The site on this SnoaL-like domain-containing protein poses a problem of mixed chemistry. Aromatic and aliphatic side chains lie close to acidic residues and loop backbone, so a binder has to cover greasy surface without leaving polar groups buried and unpaired. The binder here is a nanobody, numbered sequentially along its chain. Nothing below is measured: structures and outcomes alike are computed.

Target sequence: MQEMTELKTVMTGFYDALSSGDEAFMDALICRHAGVLGIGTDPDEWWEGHATLRSKMKTQMAEMGGSVRIVGSDPRAYAEGSVGWVADRPRFRLDDGTESPIRLTATFHKEQDAWKLVQFHVSVGVPNEELIGKELTV

Starting nanobody: QVQLAESGGGLVQPGGSLRLSCSASGGDFNFGLMGWYRQAPGKQRELVASIFTVWVEITNYADSVKGRFTISRDNVEKRVYLEMNNLKPEDTAVYYCNAPRNNVEYWGQGTQVTVSS

Backbone model:
């Protein structure tokens, strides 16, 4: 297992594509294997497969409207053979400077000298005591 | 073609409450960022509150309305609300709903809020 600086650059590209609406970059990044999966923070955000994930990412880029950016923090990136993984706490930043962090993990497969996104999962941190006694969904 | 529409304005006495609603019609209404602005006579339009709901919810309020106004969103009905409590004469203005999508900003026609004795 070794640090993989190239995957840090790939993650910056992912954030930039989401922020700017770069559909071509996003489409090329997403692995075409049927096992591709994206997991958002909402219970309905469990997106299986290349076509679904591409479509949902396109919708999210449009919803951000060019007024909201995702800014990386200090991504931790490692690889073993053709498999790579990244963890980061990027921030959503509005034009007025208001920010909110999320937690992100992503996995990659190296195909023909390019890293392809296989899976990502995002969450928000909530103190455990705030969840006691509440109805939870997944 | 998307069109935004505000409702819920009116005349109210100081200390009173109103609830503004913003809805959209004409097409696929999916906005990640929506906001309320207001413009009083002779003044520039100013942000009152905004709500962003892609993966996270981020709300922002003008200092003059913090603790009195609450922005919220109904994802099923595709509506954004501004609950205004403890209204003051200085809150008198035309209130506008705003939403950007694909680098284009959409605005409603406005709803009048008047706070007067």
């Amino acid at each position: 297992m070794q640090e993989m600086t190239e995957l840090k650059t790939v993650m910056t590209g992912f954030y930039d594509a989401l922020s700017s609406g770069d559909e071509a970059f996003m489409d090329a990044l997403i692995c075409r294997h049927a096992g591709v999966l994206g997991i958002g923070t909402d219970p309905d955000e469990w997106w299986e497969g290349h076509a679904t994930l591409r479509s949902k990412m396109k919708t999210q880029m449009a919803e951000m409207g060019g007024s909201v950016r995702i800014v990386g923090s200090d991504p931790r990136a490692y690889a073993e053979g053709s498999v790579g993984w990244v963890a980061d706490r990027p921030r959503f930043r509005l034009d007025d400077g208001t920010e909110s962090p999320i937690r992100l993990t992503a996995t990659f497969h190296k195909e023909q000298d390019a890293w392809k996104l296989v899976q990502f999962h995002v969450s928000v941190g909530v103190p455990n005591e705030e969840l006691i006694g509440k109805e939870l969904t997944v | 073609q998307v069109q935004l529409a505000e409702s819920g304005g009116g005349l109210v006495q100081p200390g009173g409450s109103l609830r503004l609603s913003c809805s959209a019609s004409g097409g696929d209404f999916n906005f990640g960022l929506m906001g309320w602005y207001r413009q009083a006579p002779g003044k520039q339009r100013e942000l009152v509150a905004s709500i962003f709901t892609v993966w996270v919810e981020i709300t922002n309020y003008a200092d003059s309305v913090k603790g009195r106004f609450t922005i919220s969103r109904d994802n099923v009905e595709k509506r954004v609300y501004l609950e205004m409590n403890n209204l003051k004469p200085e809150d008198t203005a035309v209130y506008y709903c705003n939403a950007p999508r694909n680098n284009v900003e959409y605005w409603g026609q406005g709803t009048q809020v008047t706070v007067s004795s």

At the outset, the nanobody's CDR2 lies against the target's hydrophobic residues, while CDR1 and CDR3 reach the stretch from A62 to V68. Substitutions are always in the nanobody, and each mutant is compared with its parent, the best design so far.

The first mutant is V54Y+N103R. V54 in CDR2 only grazes the target's Q60, E63 and F92, and N103 in CDR3 shares a backbone hydrogen bond with target G65. Predicted binding is greatly improved, and this becomes the parent. Y54 lies against Q60 and E63 and hydrogen-bonds to the latter, while R103 bonds to the backbone of target S20. The backbone of binder residues 30 to 32 now also engages E63. Better pairing of that glutamate plausibly helps, though either substitution could contribute.

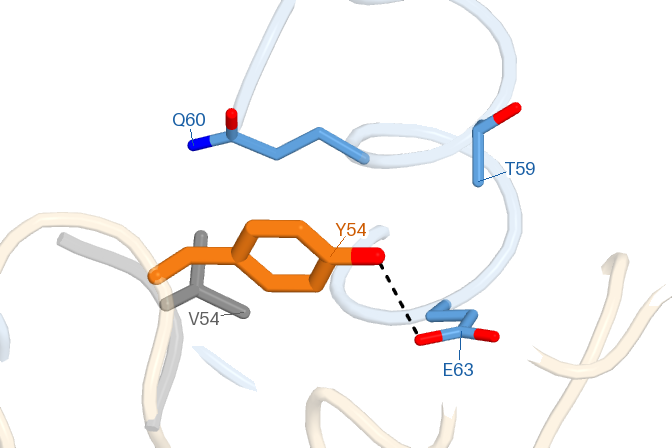
V54Y beside target T59, Q60 and E63, with the old side chain gray, the new one orange and the target's residues blue. The close-ups each come from a single predicted structure, whose polar contacts are dashed; a bond that most other predictions lack is treated as absent in the text.

F52N+W55F changes two CDR2 aromatics. F52 rests on the target's M64, V68, F92 and L94, and W55 sits among F14, L18, M57, Q60, F92, I102, F120 and V122. The mutant scores far below the parent. No reliable binding mode emerges, probably because a polar amide and a smaller ring leave too much hydrophobic surface uncovered.

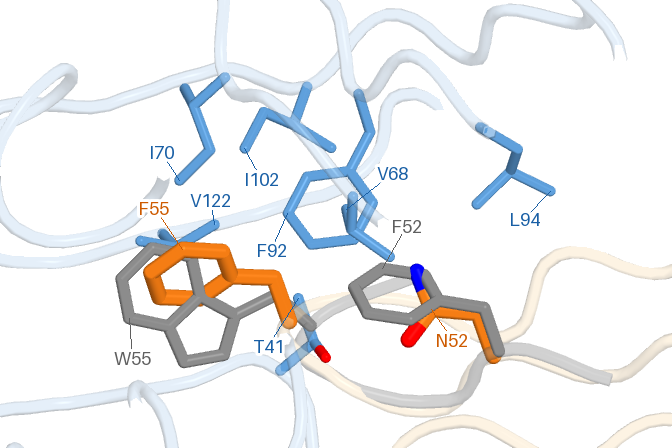
W55F and F52N, with target residues including V68, F92, L94, I102 and V122.

Y54L+I58L replaces the tyrosine bonded to target E63 and a CDR2 isoleucine touching target L94 and S100. It underperforms badly in silico. L58 reaches additional residues, F92 and E99, but L54 cannot hydrogen-bond through its side chain, and CDR1's three bonds to E63 give way to one backbone pairing. The extra packing apparently does not compensate.

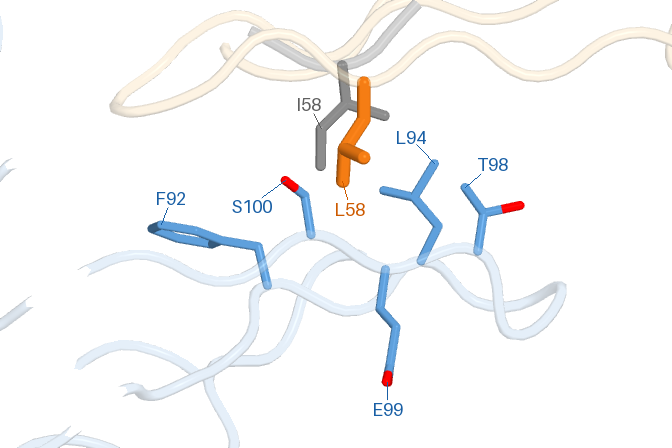
I58L near target F92, L94, E99 and S100.

In L33W+R101L, the CDR1 leucine starts out against target V68, and the CDR3 arginine just brushes target A62. The pair is predicted to destabilize the complex severely. W33 keeps V68 and adds L94, but L101 finds no lasting partner, and binder G32 loses its bond to E63. The bulky indole may be unsettling CDR1.

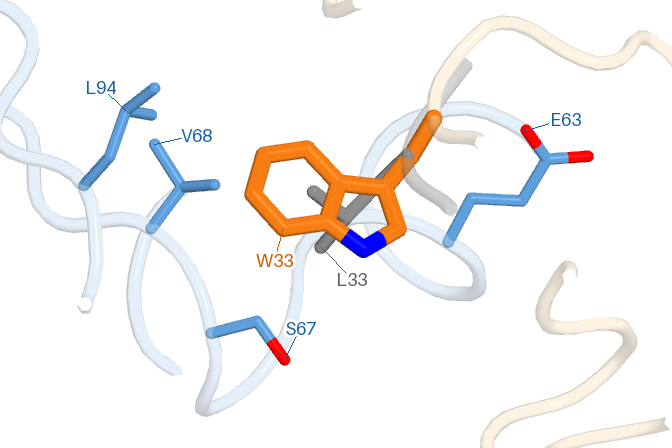
L33W with target E63, S67, V68 and L94.

Y54R+P100G exchanges the tyrosine on target Q60 and E63, along with a CDR3 proline lightly touching A62, E63 and S67. Predicted binding is reduced. R54 forms a salt bridge with E63, yet it leaves Q60, and CDR1 again drops to one backbone pairing. Complementary charge may be no substitute for the ring's fit, and glycine could also loosen CDR3.

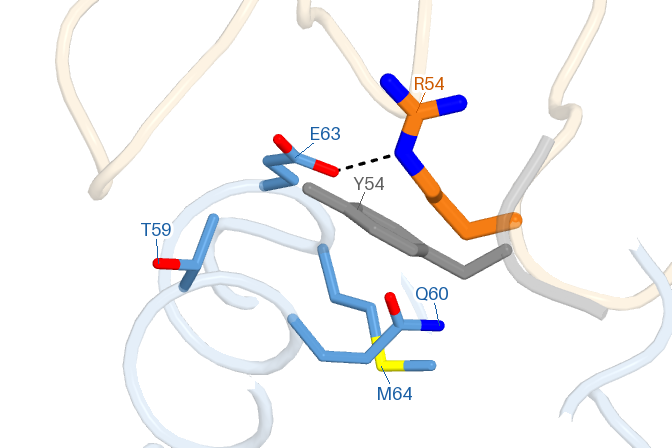
Y54R with target T59, Q60, E63 and M64.

L33V+P100L alters the leucine on target V68 and that same marginal proline. This mutant scores well below the parent. V33 shifts from V68 to target S67, and L100 settles against G66 and S67. CDR1's three bonds to E63 are again replaced by one, suggesting that the new contacts displace a better arrangement.

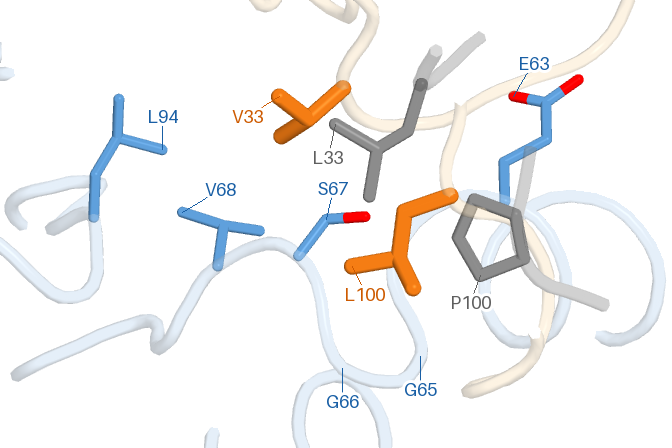
L33V and P100L near target E63, G66, S67 and V68.

F52W+R103T changes the phenylalanine on the target's hydrophobic patch and the arginine bonded to target S20. It is predicted to impair binding greatly. W52 trades L94 for E63, T103 has no steady partner, and the nanobody's N30, F31 and Y54 all lose their bonds to E63. The larger ring may crowd the glutamate, with the lost S20 bond adding to the cost.

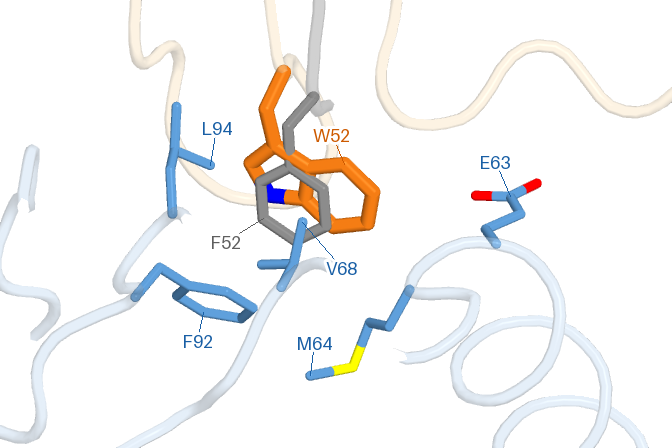
F52W among target E63, M64, V68, F92 and L94.

L33I+F52R involves two residues that both touch target V68, with F52 also covering M64, F92 and L94. Predicted binding is sharply reduced. The nanobody cannot be placed with any confidence. A charge on that nonpolar patch is the likelier cause, although isoleucine is not tested alone.

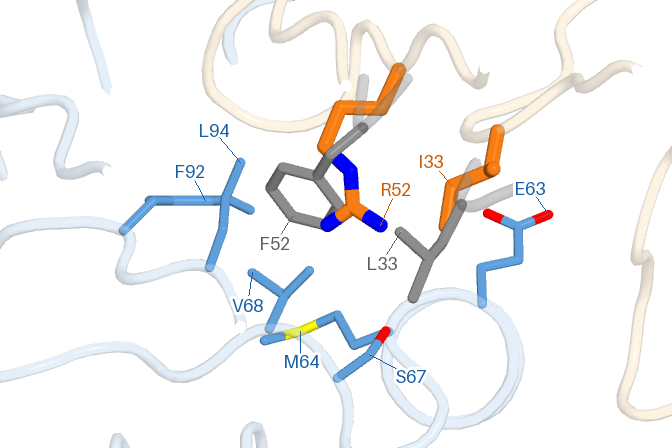
F52R and L33I, with target residues including M64, V68, F92 and L94.

Next is F29Y+V56L. F29 in CDR1 scarcely meets target E63, while V56 in CDR2 fits against the target's F92, S100, I102 and V124. The mutant underperforms in silico. Y29 gains contact with E63, and L56 loses V124. Valine may simply fit better, but these modest changes explain little.

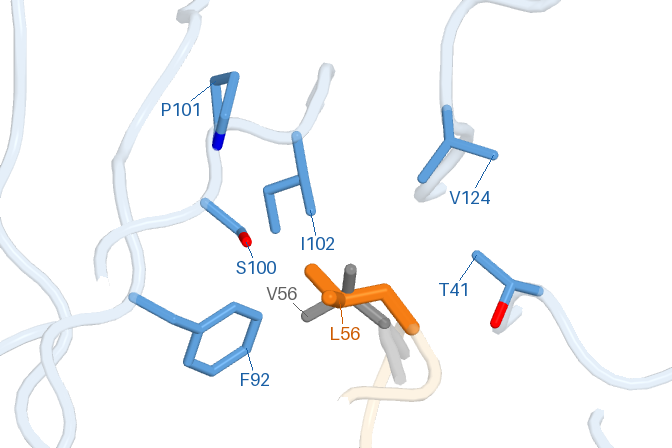
V56L beside target F92, S100, I102 and V124.

Y54F+N102G removes the hydroxyl bonded to target E63 and the side chain of a CDR3 residue whose backbone pairs with target A62. The complex is predicted to be strongly destabilized. G102 keeps the backbone bond, but F54 leaves E63 for F92. Binder W55 also loses M57 and Q60, and R103 releases S20. The hydroxyl may position the ring, though a more flexible CDR3 could share the blame.

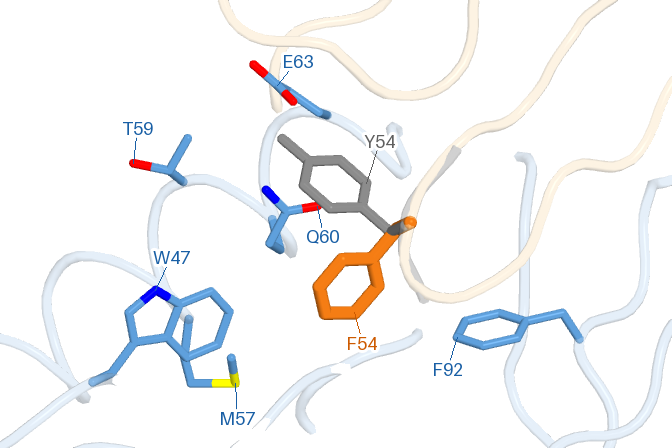
Y54F with target residues including M57, Q60, E63 and F92.

F29Y+L33F revisits the phenylalanine at the edge of target E63 and the leucine on target V68. It scores below the parent. Y29 again meets E63, and F33 adds S67 while retaining V68. The contacts offer no clear explanation, though F29Y is now common to two setbacks.

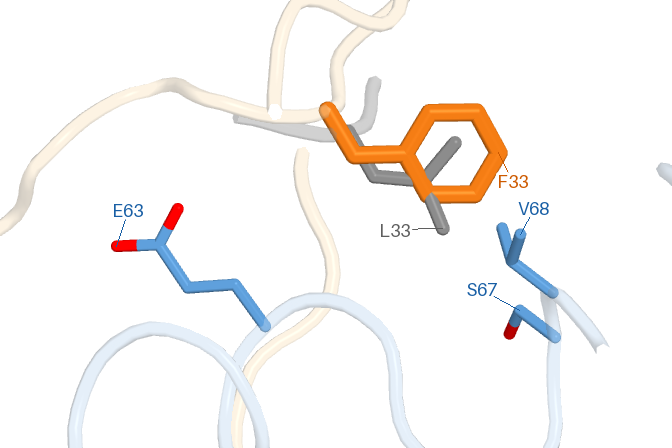
L33F near target E63, S67 and V68.

Y54D+W55L replaces both the tyrosine paired with target E63 and the tryptophan in the hydrophobic pocket. Predicted binding is drastically reduced. No trustworthy complex is obtained. Aspartate would presumably repel E63, and leucine would underfill the space the indole occupies.

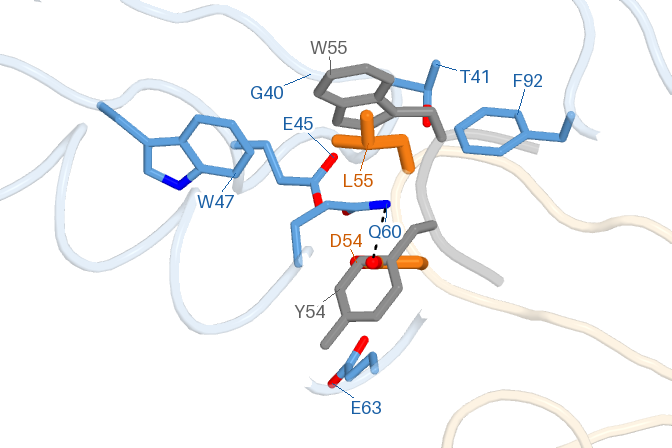
W55L and Y54D, with target residues including T41, W47, Q60, E63 and F92.

R101Y+N102D changes adjacent CDR3 residues, the arginine that skims target A62 and the asparagine paired with its backbone. The mutant outperforms the parent in silico and takes its place. Y101 lies against both A62 and E63. D102 keeps the backbone bond but brings a negative charge near target E23. The tyrosine's packing seems the likelier benefit, though the two effects are not separated.

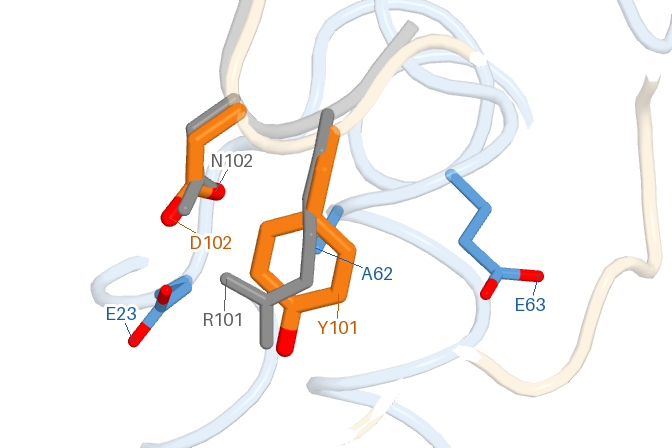
N102D and R101Y beside target E23, A62 and E63.

On this new parent, Y54F+I58L alters the tyrosine bonded to target E63 and the isoleucine on target L94 and S100. It scores far lower. F54 again moves from E63 to F92, and L58 again adds F92 and E99. Binder G32 loses its bond to E63, while W55 loses L18 and its backbone bond to target T41. These conservative swaps seem to shift CDR2 in its pocket.

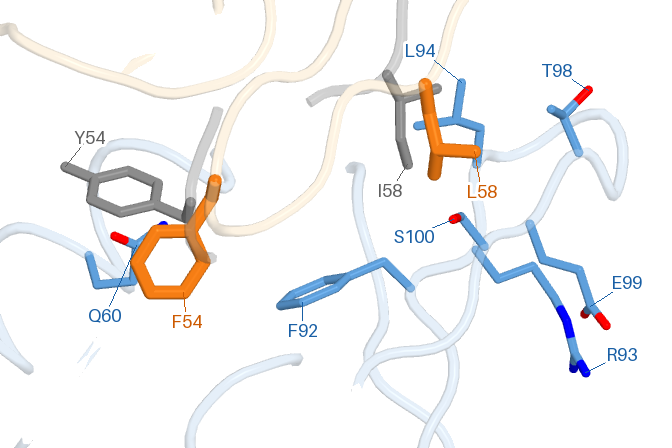
I58L and Y54F with target residues including Q60, F92, L94 and S100.

Y54A+P100V cuts back the tyrosine on target Q60 and E63 and replaces the proline skimming A62, E63 and S67. It is predicted to impair binding. A54 hardly reaches the target, V100 meets target G65, and CDR1's three bonds to E63 disappear, consistent with the tyrosine supporting them. The contacts do not explain why this costs less than the mutants carrying F54.

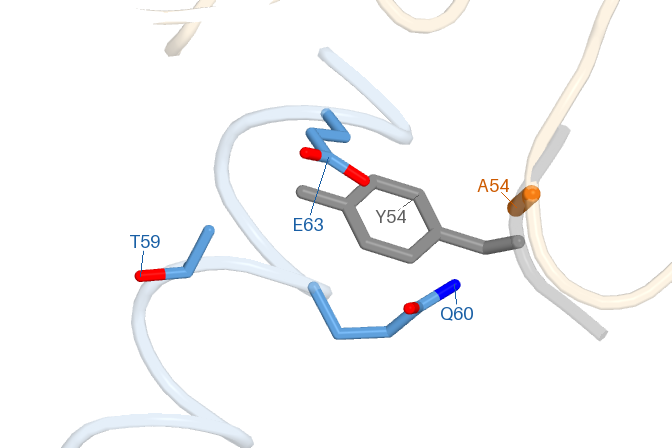
Y54A near target T59, Q60 and E63.

N30H+Y101I changes a CDR1 residue whose backbone bonds to target E63 and the tyrosine covering target A62 and E63. The mutant falls far below the parent in silico. H30 keeps its bond, but I101 loses A62. Binder L33 also leaves V68, W55 leaves M57, and framework N75 loses a bond to target D44. The smaller side chain at 101 may let the nanobody shift, although histidine could contribute.

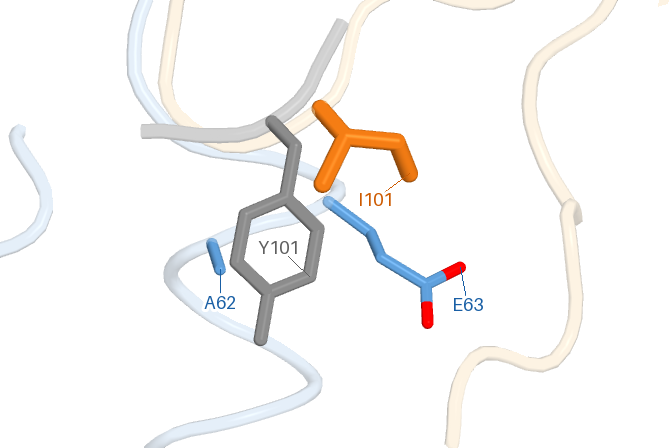
Y101I beside target A62 and E63.

The best design overall is V54Y+R101Y+N102D+N103R, which scores far above the start and has a confidently predicted interface.

Final nanobody: QVQLAESGGGLVQPGGSLRLSCSASGGDFNFGLMGWYRQAPGKQRELVASIFTYWVEITNYADSVKGRFTISRDNVEKRVYLEMNNLKPEDTAVYYCNAPYDRVEYWGQGTQVTVSS

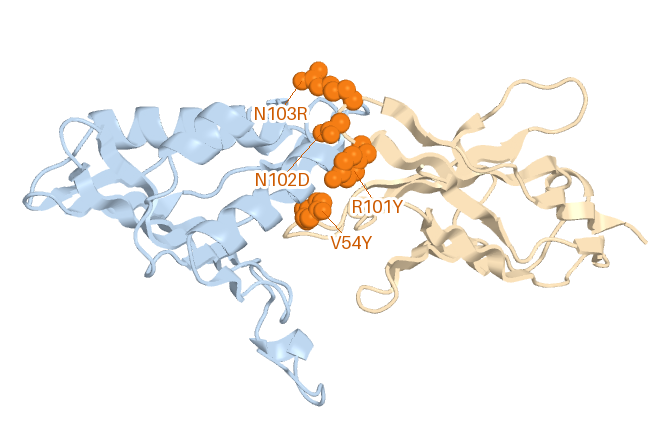
The final complex, with the target pale blue, the binder pale orange and side chains that differ from the start as orange spheres.

Because every mutant carries two substitutions, preferences at single positions remain inferences. The predictions favor a hydrophobic CDR2, with tryptophan at 55 filling the pocket around the target's F14, L18, F120 and V122, phenylalanine at 52 covering M64, V68 and F92, and valine at 56 and isoleucine at 58 alongside. Leucine at 33 suits target V68.

The target's E63 is the polar focus. The favored binder meets it with the backbone of residues 30 to 32 and a tyrosine at 54, which supplies both a ring and a hydroxyl. In CDR3, the predictions favor proline at 100, tyrosine at 101 over target A62 and E63, and arginine at 103 reaching the S20 backbone. D102 is tolerated near E23 without being shown to help. They argue against polar or charged side chains at 52, smaller ones at 55, and extra packing bought at the expense of the hydrogen bonds to E63.